Designing a minibinder against bacterial Transport and Golgi organisation 2

A leucine in one of the target's loops stands out at this site, because several strands of the starting binder meet it. The target is a bacterial Transport and Golgi organisation 2 protein, possibly a single domain of it, and the binder has 93 residues.

Target sequence: MCSVILLRQPDATWPLRLAANRDEMAGRPSQPPGRHWPDRPNVVAGLDELAGGSWLGLNDEGLVAVVLNREGTLGPETGKRSRGELVLDALDHADAADAARALAALDTRAYRPFNLLVADNTNAYLVRHRGDSPRHRPEVTEVPPGTHMLTARDLDDPRDPRIALYHPLFDHNTPPDGETPEWGQWPTLLGSRIWEGEKGERGAMDFRLPMGFGTVSSALIALPHRDRPDLTPSWLFAPGRPFETPFAPVDLG

Starting binder: MEESVIFEFEGLEYEIIVEYDEDENELTIYSIDGDDGYAYTMEGDIEAELDEDDLKLHITYEDEDGEEEVVVNFPDLDDAEDVFELIEDALDR

Co-folded model of the target and the binder:
Amino acid sequence: MCSVILLRQPDATWPLRLAANRDEMAGRPSQPPGRHWPDRPNVVAGLDELAGGSWLGLNDEGLVAVVLNREGTLGPETGKRSRGELVLDALDHADAADAARALAALDTRAYRPFNLLVADNTNAYLVRHRGDSPRHRPEVTEVPPGTHMLTARDLDDPRDPRIALYHPLFDHNTPPDGETPEWGQWPTLLGSRIWEGEKGERGAMDFRLPMGFGTVSSALIALPHRDRPDLTPSWLFAPGRPFETPFAPVDLG
Amino acid sequence: MEESVIFEFEGLEYEIIVEYDEDENELTIYSIDGDDGYAYTMEGDIEAELDEDDLKLHITYEDEDGEEEVVVNFPDLDDAEDVFELIEDALDR
């Protein structure tokens, strides 16, 4: 389970800003964002060493993909493919519209429920498998301009206590636009351990349950406007809890 | 209370951890390894039901938004029964 914050400002210097916290067991083996797939030399992504796929990636064409589990089932399920492969499948495309179109043809019976967000500097799409489609196809919707949050539920769902608490805070603190991708208060919000509601600590942006499940890494990605070919994408990565772990640049070259 | 059941399925090792905090009346179920790691923390009126035919354990609880459900899949009945017994023992205090 992850949390994702997306800001779309189509006319800004940085039309797309994405922040993400990865929630996982503290010991699950992974590698930080890098070029881990020789057959996909154009992809930079985190590597989930157990499942072989990714949770968040960026390709050299300027497409970002992130997958979140939807609330559902635990344990093995016969005939299901890893949802982490969907990040890589999305990143085989040059832009968000083409990725979303291709993913609309997925047979959802092959996967457990998921949210898959694909975005570039022009468009963003949410590809949802809720587990209830009679046609066995995901639902694809465009994400409009503005500040959005995504977790294990629908986009901006106020029934999620994390979204209810933090969506207004991210929205009131949008990063400044300029020649460099400054982040303002967003890194501090990603590391916030404040929570409200009946989910307890899981309602915080940065949490750790006693048994070790919680926030294990954090990311900040900014994509430049297409009219600014002099600017390059920025990816800052914290290889630990953002409360206590500094962000550092990911090598995109 | 914290107990686990470990099993293998299709070359992957799974560990289902059941943790119960009696003071908080809070049940947590984790799946370690497999497709994705995930944890559910549950409070309130928690009920568990074993579906022996489908090899599924259904755990329901009620929160402010109504009734919620967590489903755990198993490769065989023995593993499902082991986890079910851990949950029933924890809830019976």

Nothing here is measured in a laboratory: every structure and every outcome is a computer prediction. Each variant makes one change to the incumbent, the best design so far, and is compared with it.

The binder's Tyr40, on strand 4, rests against the target's Glu71 and Leu74 and hydrogen-bonds to the backbone of Gly72. Is predicted binding better after Y40D, or not? Better, yes, and the change is kept. Asp40 forms a salt bridge with the target's Lys199, which may outweigh losing both the ring's contacts and binder Gly37's hydrogen bond to target Glu24.

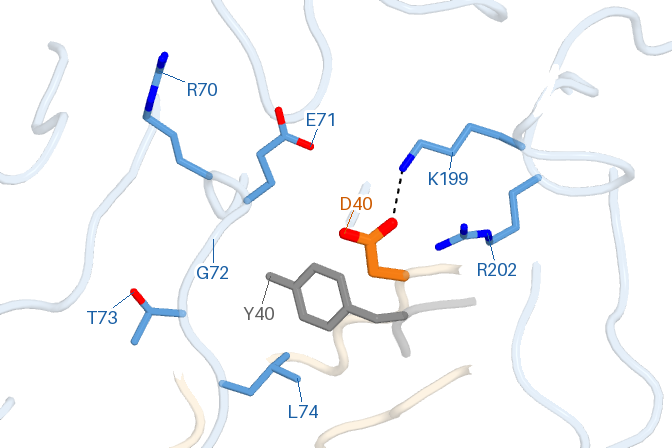
Y40D is shown with the old side chain in gray, the new one in orange and target residues, including Glu71, Gly72, Leu74 and Lys199, in blue. In every panel, a dashed line is a polar contact in that particular model; the text goes by what most predictions agree on, which may be fewer bonds.

On strand 3, the binder's Ser31 touches the target's Leu74 and hydrogen-bonds to the backbone of Gly75. How does S31E stack up against the incumbent on predicted binding? It comes out ahead and is carried forward. Glu31 keeps the hydrogen bond and adds a salt bridge to the target's Arg112, a likely source of the gain, although the binder's Asp33 and Asp35 give up their bridges to that arginine. Elsewhere, binder Ile32 now meets target Phe213, and Asp40 bonds to the target's Gly72 backbone.

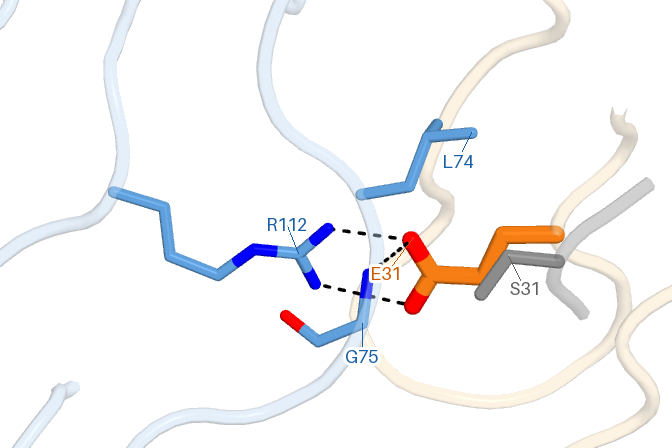
S31E is shown with the target's Leu74, Gly75 and Arg112.

The binder's Ala39, on strand 4, only grazes the target's Arg202. Does the A39E variant show enhanced predicted affinity? No, it is greatly diminished, and the incumbent stays. The variant cannot be placed reliably on the target, so there are no new contacts to read. Glutamate can pair with arginine, but this spot may lack room for a long, charged side chain.

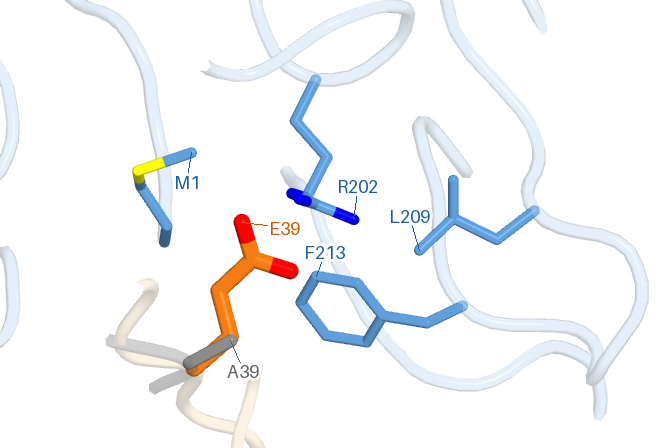
A39E is shown with the target's Met1, Arg202, Leu209 and Phe213.

The binder's Glu31 links the target's Gly75 backbone and Arg112. Suppose E31L were present: would the design be a poorer binder in the model? Yes, a much poorer one, so Glu31 stays. No dependable binding arrangement emerges. Leucine's side chain can supply neither the salt bridge nor the hydrogen bond that even serine offered, which probably explains the drop.

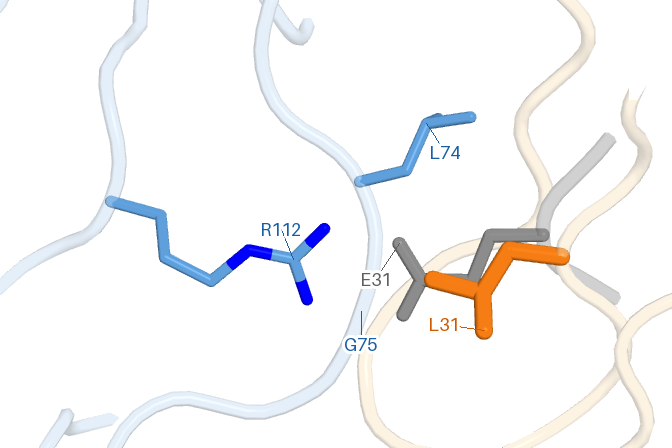
E31L is shown with the target's Leu74, Gly75 and Arg112.

In the incumbent, Asp40 hydrogen-bonds to the target's Gly72 backbone and lies against Glu71, despite their matching charges. Is D40T predicted to be beneficial, detrimental or neutral? Detrimental, and it is dropped. Thr40 only brushes the target's Glu71, Gly72 and Leu74. The lost hydrogen bond may matter more than relief from repulsion, although that bond alone cannot explain why aspartate also beats tyrosine, which makes it too.

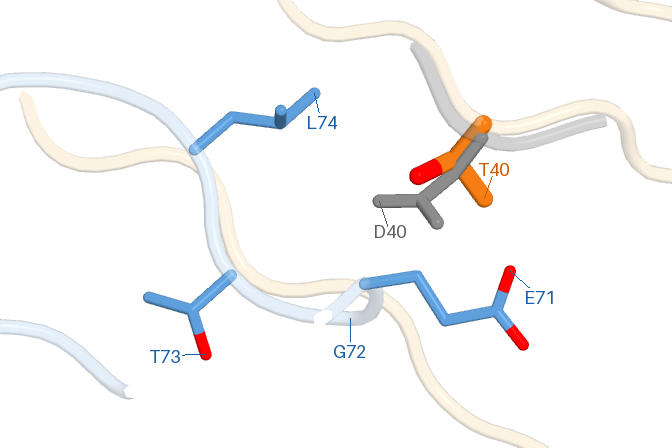
D40T is shown with the target's Glu71, Gly72, Thr73 and Leu74.

Back on strand 3, the binder's Glu31 still holds the target's Gly75 and Arg112. Does E31K bring about stronger predicted binding than the incumbent's? No, binding weakens sharply, and the change is discarded. The model finds no convincing fit for the complex. Lysine would set a positive charge beside Arg112, presumably turning attraction into repulsion. Glutamate leads serine, leucine and lysine here, suggesting that the position favors a negative hydrogen-bond acceptor.

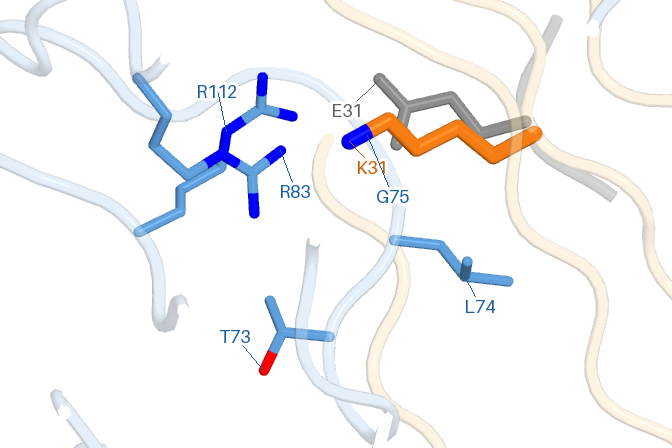
E31K is shown with the target's Leu74, Gly75, Arg83 and Arg112.

The binder's Val70, on strand 7, makes only light contact with the target's Gly72 and Leu74. Is modelled binding better after V70S, or not? It is worse, so valine remains. Ser70 settles against Gly72, and the contacts do not explain the decline. Valine suits strands better than serine, so it may help shape this edge of the binder.

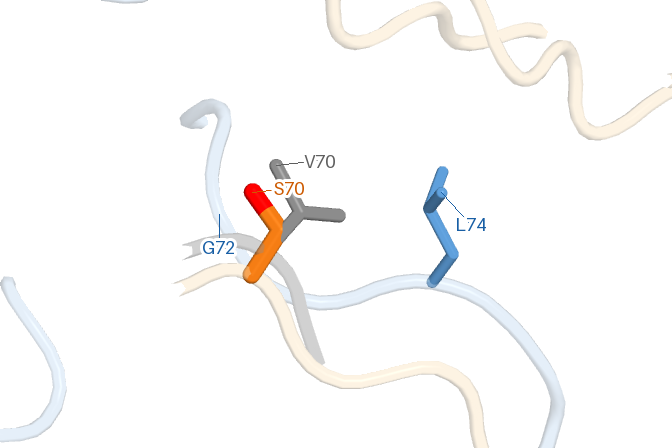
V70S is shown with the target's Gly72 and Leu74.

On strand 2, the binder's Leu12 just reaches the target's Leu50. How does L12G compare with the incumbent on predicted binding? It falls far behind and is set aside. Gly12 has no lasting contact with the target. Binder Ile32 loses target Phe213 and binder Asn73 loses target Gly75, though binder Gly37 gains a backbone bond to target Met1. These scattered effects hint that a flexible glycine unsettles the binder's sheet.

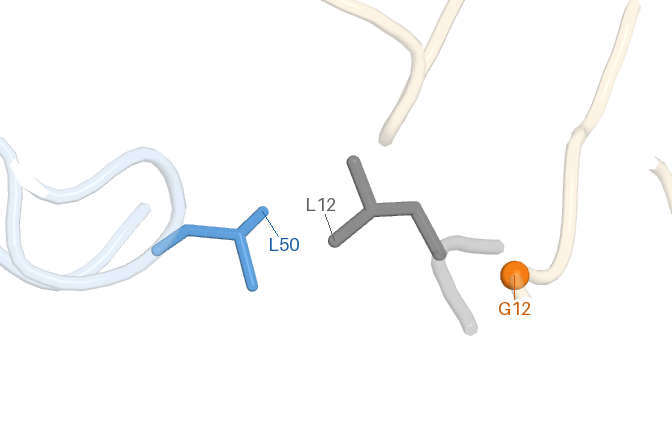
L12G is shown with the target's Leu50.

The binder's Thr41, on strand 4, hydrogen-bonds to the target's Arg202. Does T41R show enhanced predicted affinity over the incumbent? No, it is much diminished, and threonine stays. Arg41 bonds to the target's Glu198 backbone and lies along Glu198 and Lys199, but brings a positive charge close to Arg202. That repulsion, along with the loss of binder Ile32's contact with target Phe213, probably outweighs the additions.

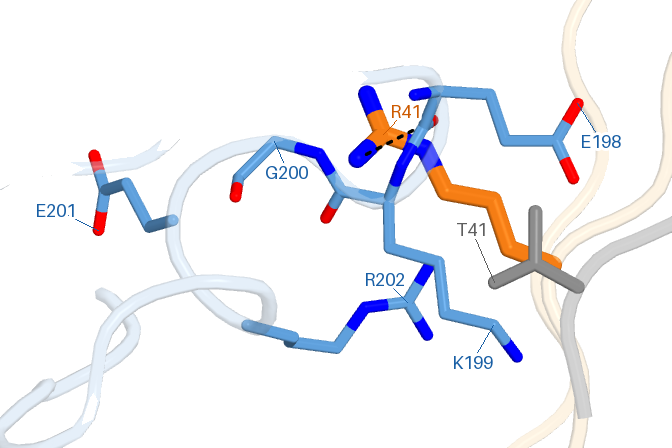
T41R is shown with the target's Glu198, Lys199 and Arg202.

In the loop between strands 3 and 4, the binder's Asp36 sits near the target's Glu24, which is also negative. With D36G, would the design be expected to bind more poorly? No, it is predicted to bind far better and becomes the incumbent. Gly36 only skims the target's Glu24, Arg28 and Asn69, while binder Ala39 moves snugly against target Arg202. Removing the repulsion is the likely benefit, and glycine may also ease the turn.

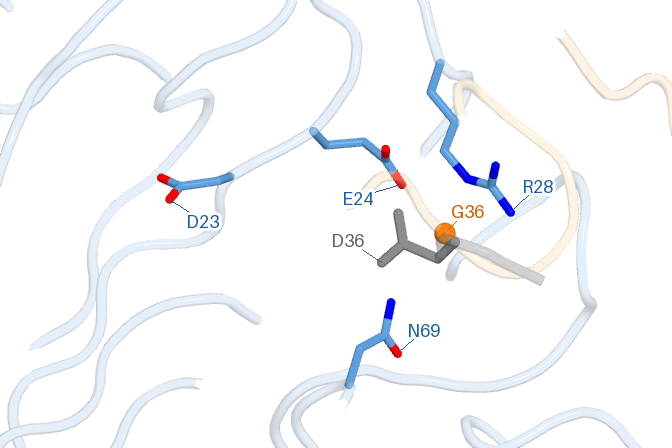
D36G is shown with the target's Asp23, Glu24, Arg28 and Asn69.

The binder's Ile32, on strand 3, nestles against the target's Met25 and Phe213. Would the model call I32F beneficial, detrimental or neutral? Strongly detrimental, so isoleucine is retained. Phe32 keeps both partners and adds the target's Met211, but binder Tyr38 loses touch with target Glu71 and Ala152. The ring suits this greasy patch chemically, yet its bulk may disturb the fit nearby.

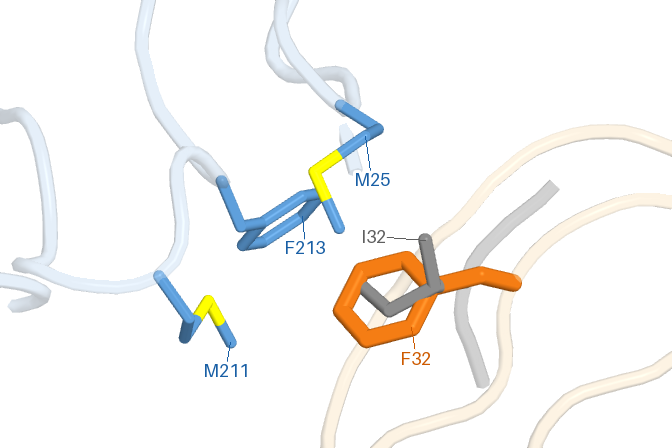
I32F is shown with the target's Met25, Met211 and Phe213.

The binder's loop residue Asp33 hydrogen-bonds through its backbone to the target's Arg28. Does D33S bring about stronger predicted binding? No, binding weakens greatly, and the incumbent stands. Ser33 keeps that bond, but the binder shifts, and its Leu12, Ile32 and Asp35 lose their packing against the target's Leu50, Phe213 and Ser82, respectively. Residue 33's own contacts do not explain this; aspartate may steady the loop or help position it among the target's arginines.

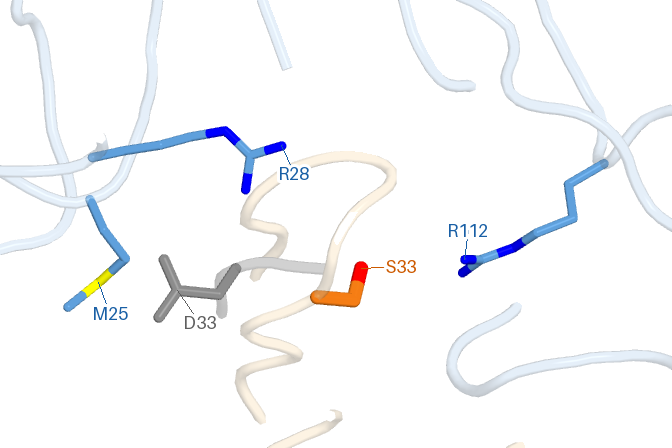
D33S is shown with the target's Met25, Arg28 and Arg112.

On strand 4, the binder's Tyr38 lies against the target's Asn69, Arg70, Glu71 and Ala152. Is predicted binding better after Y38D, or not? Better, yes, and the variant takes over as incumbent. Asp38 touches the target's Asn69 and Leu74 and forms no salt bridge, so the contacts offer no clear reason. A smaller side chain may let the strand sit more comfortably.

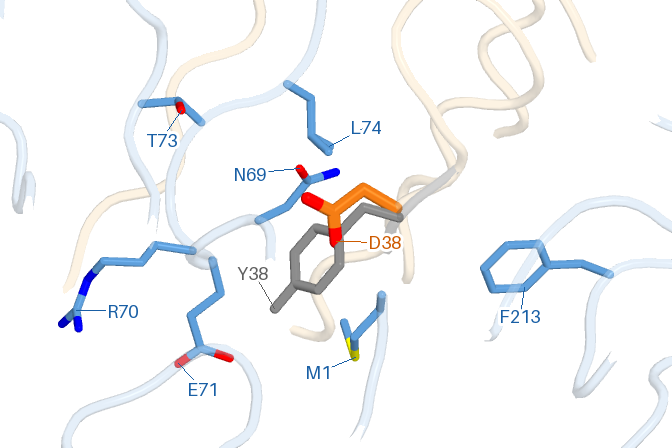
Y38D is shown with the target's Asn69, Arg70, Glu71 and Leu74.

The binder's Val71, on strand 7, makes backbone-to-backbone hydrogen bonds with the target's Gly72 and Leu74. How does V71F stack up against the incumbent on predicted binding? Roughly level, and valine stays. Phe71 keeps those bonds and leans on the target's Thr73, while salt bridges from binder Lys56 to target Glu77 and from binder Asp65 to target Arg159 disappear. Gains and losses may cancel, and the backbone pairing tolerates either side chain.

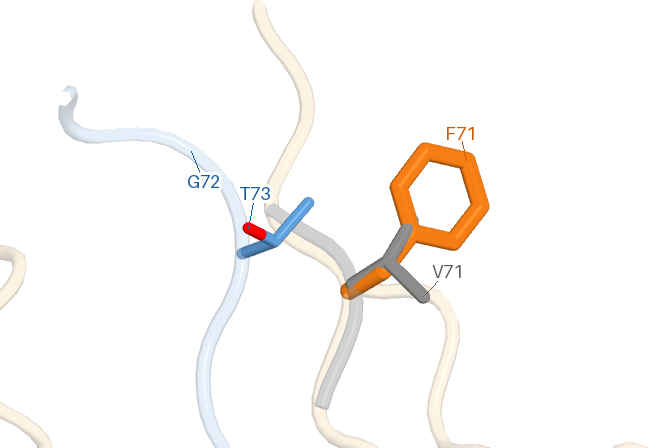
V71F is shown with the target's Gly72 and Thr73.

The best design overall combines Y40D, S31E, D36G and Y38D. It is predicted to bind far better than the starting binder, with a confidently modelled interface.

Final binder: MEESVIFEFEGLEYEIIVEYDEDENELTIYEIDGDGGDADTMEGDIEAELDEDDLKLHITYEDEDGEEEVVVNFPDLDDAEDVFELIEDALDR

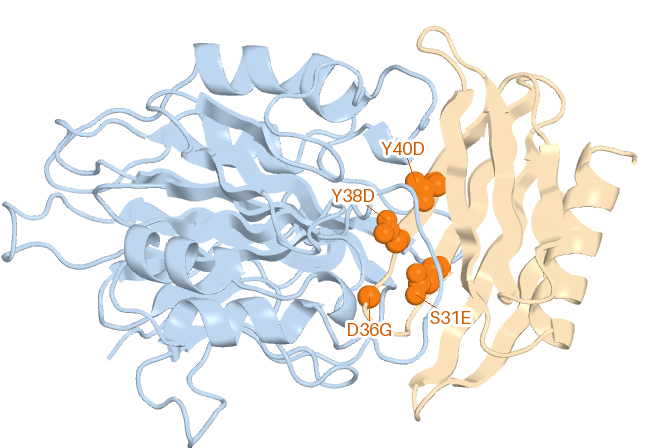
The whole final complex is shown with the target in pale blue, the binder in pale orange and the side chains that differ from the start as orange spheres.

The modelled interface centres on the target's loop around Leu74. The binder's Val71 and Asn73 pair with its backbone, Ile29 and Val72 cover Leu74, and Phe7, Phe9 and Tyr14 gather at the target's Pro76. Binder Asp35 also bridges to target Arg83. Of these positions, only 71 is tested.

The predictions favor glutamate at binder position 31, facing the target's Arg112 and Gly75, and isoleucine at 32, against Met25 and Phe213. They favor aspartate at 33 and glycine at 36, near the target's Glu24. Along strand 4 they prefer compact side chains: aspartate at 38 and 40, alanine at 39, and threonine at 41 to bond with the target's Arg202. Leucine at 12 and valine at 70 are worth keeping despite their light contacts. The predictions argue against positive charge at 31 or 41, negative charge at 36, and added bulk at 32 or 39, even where a larger residue promises extra contacts.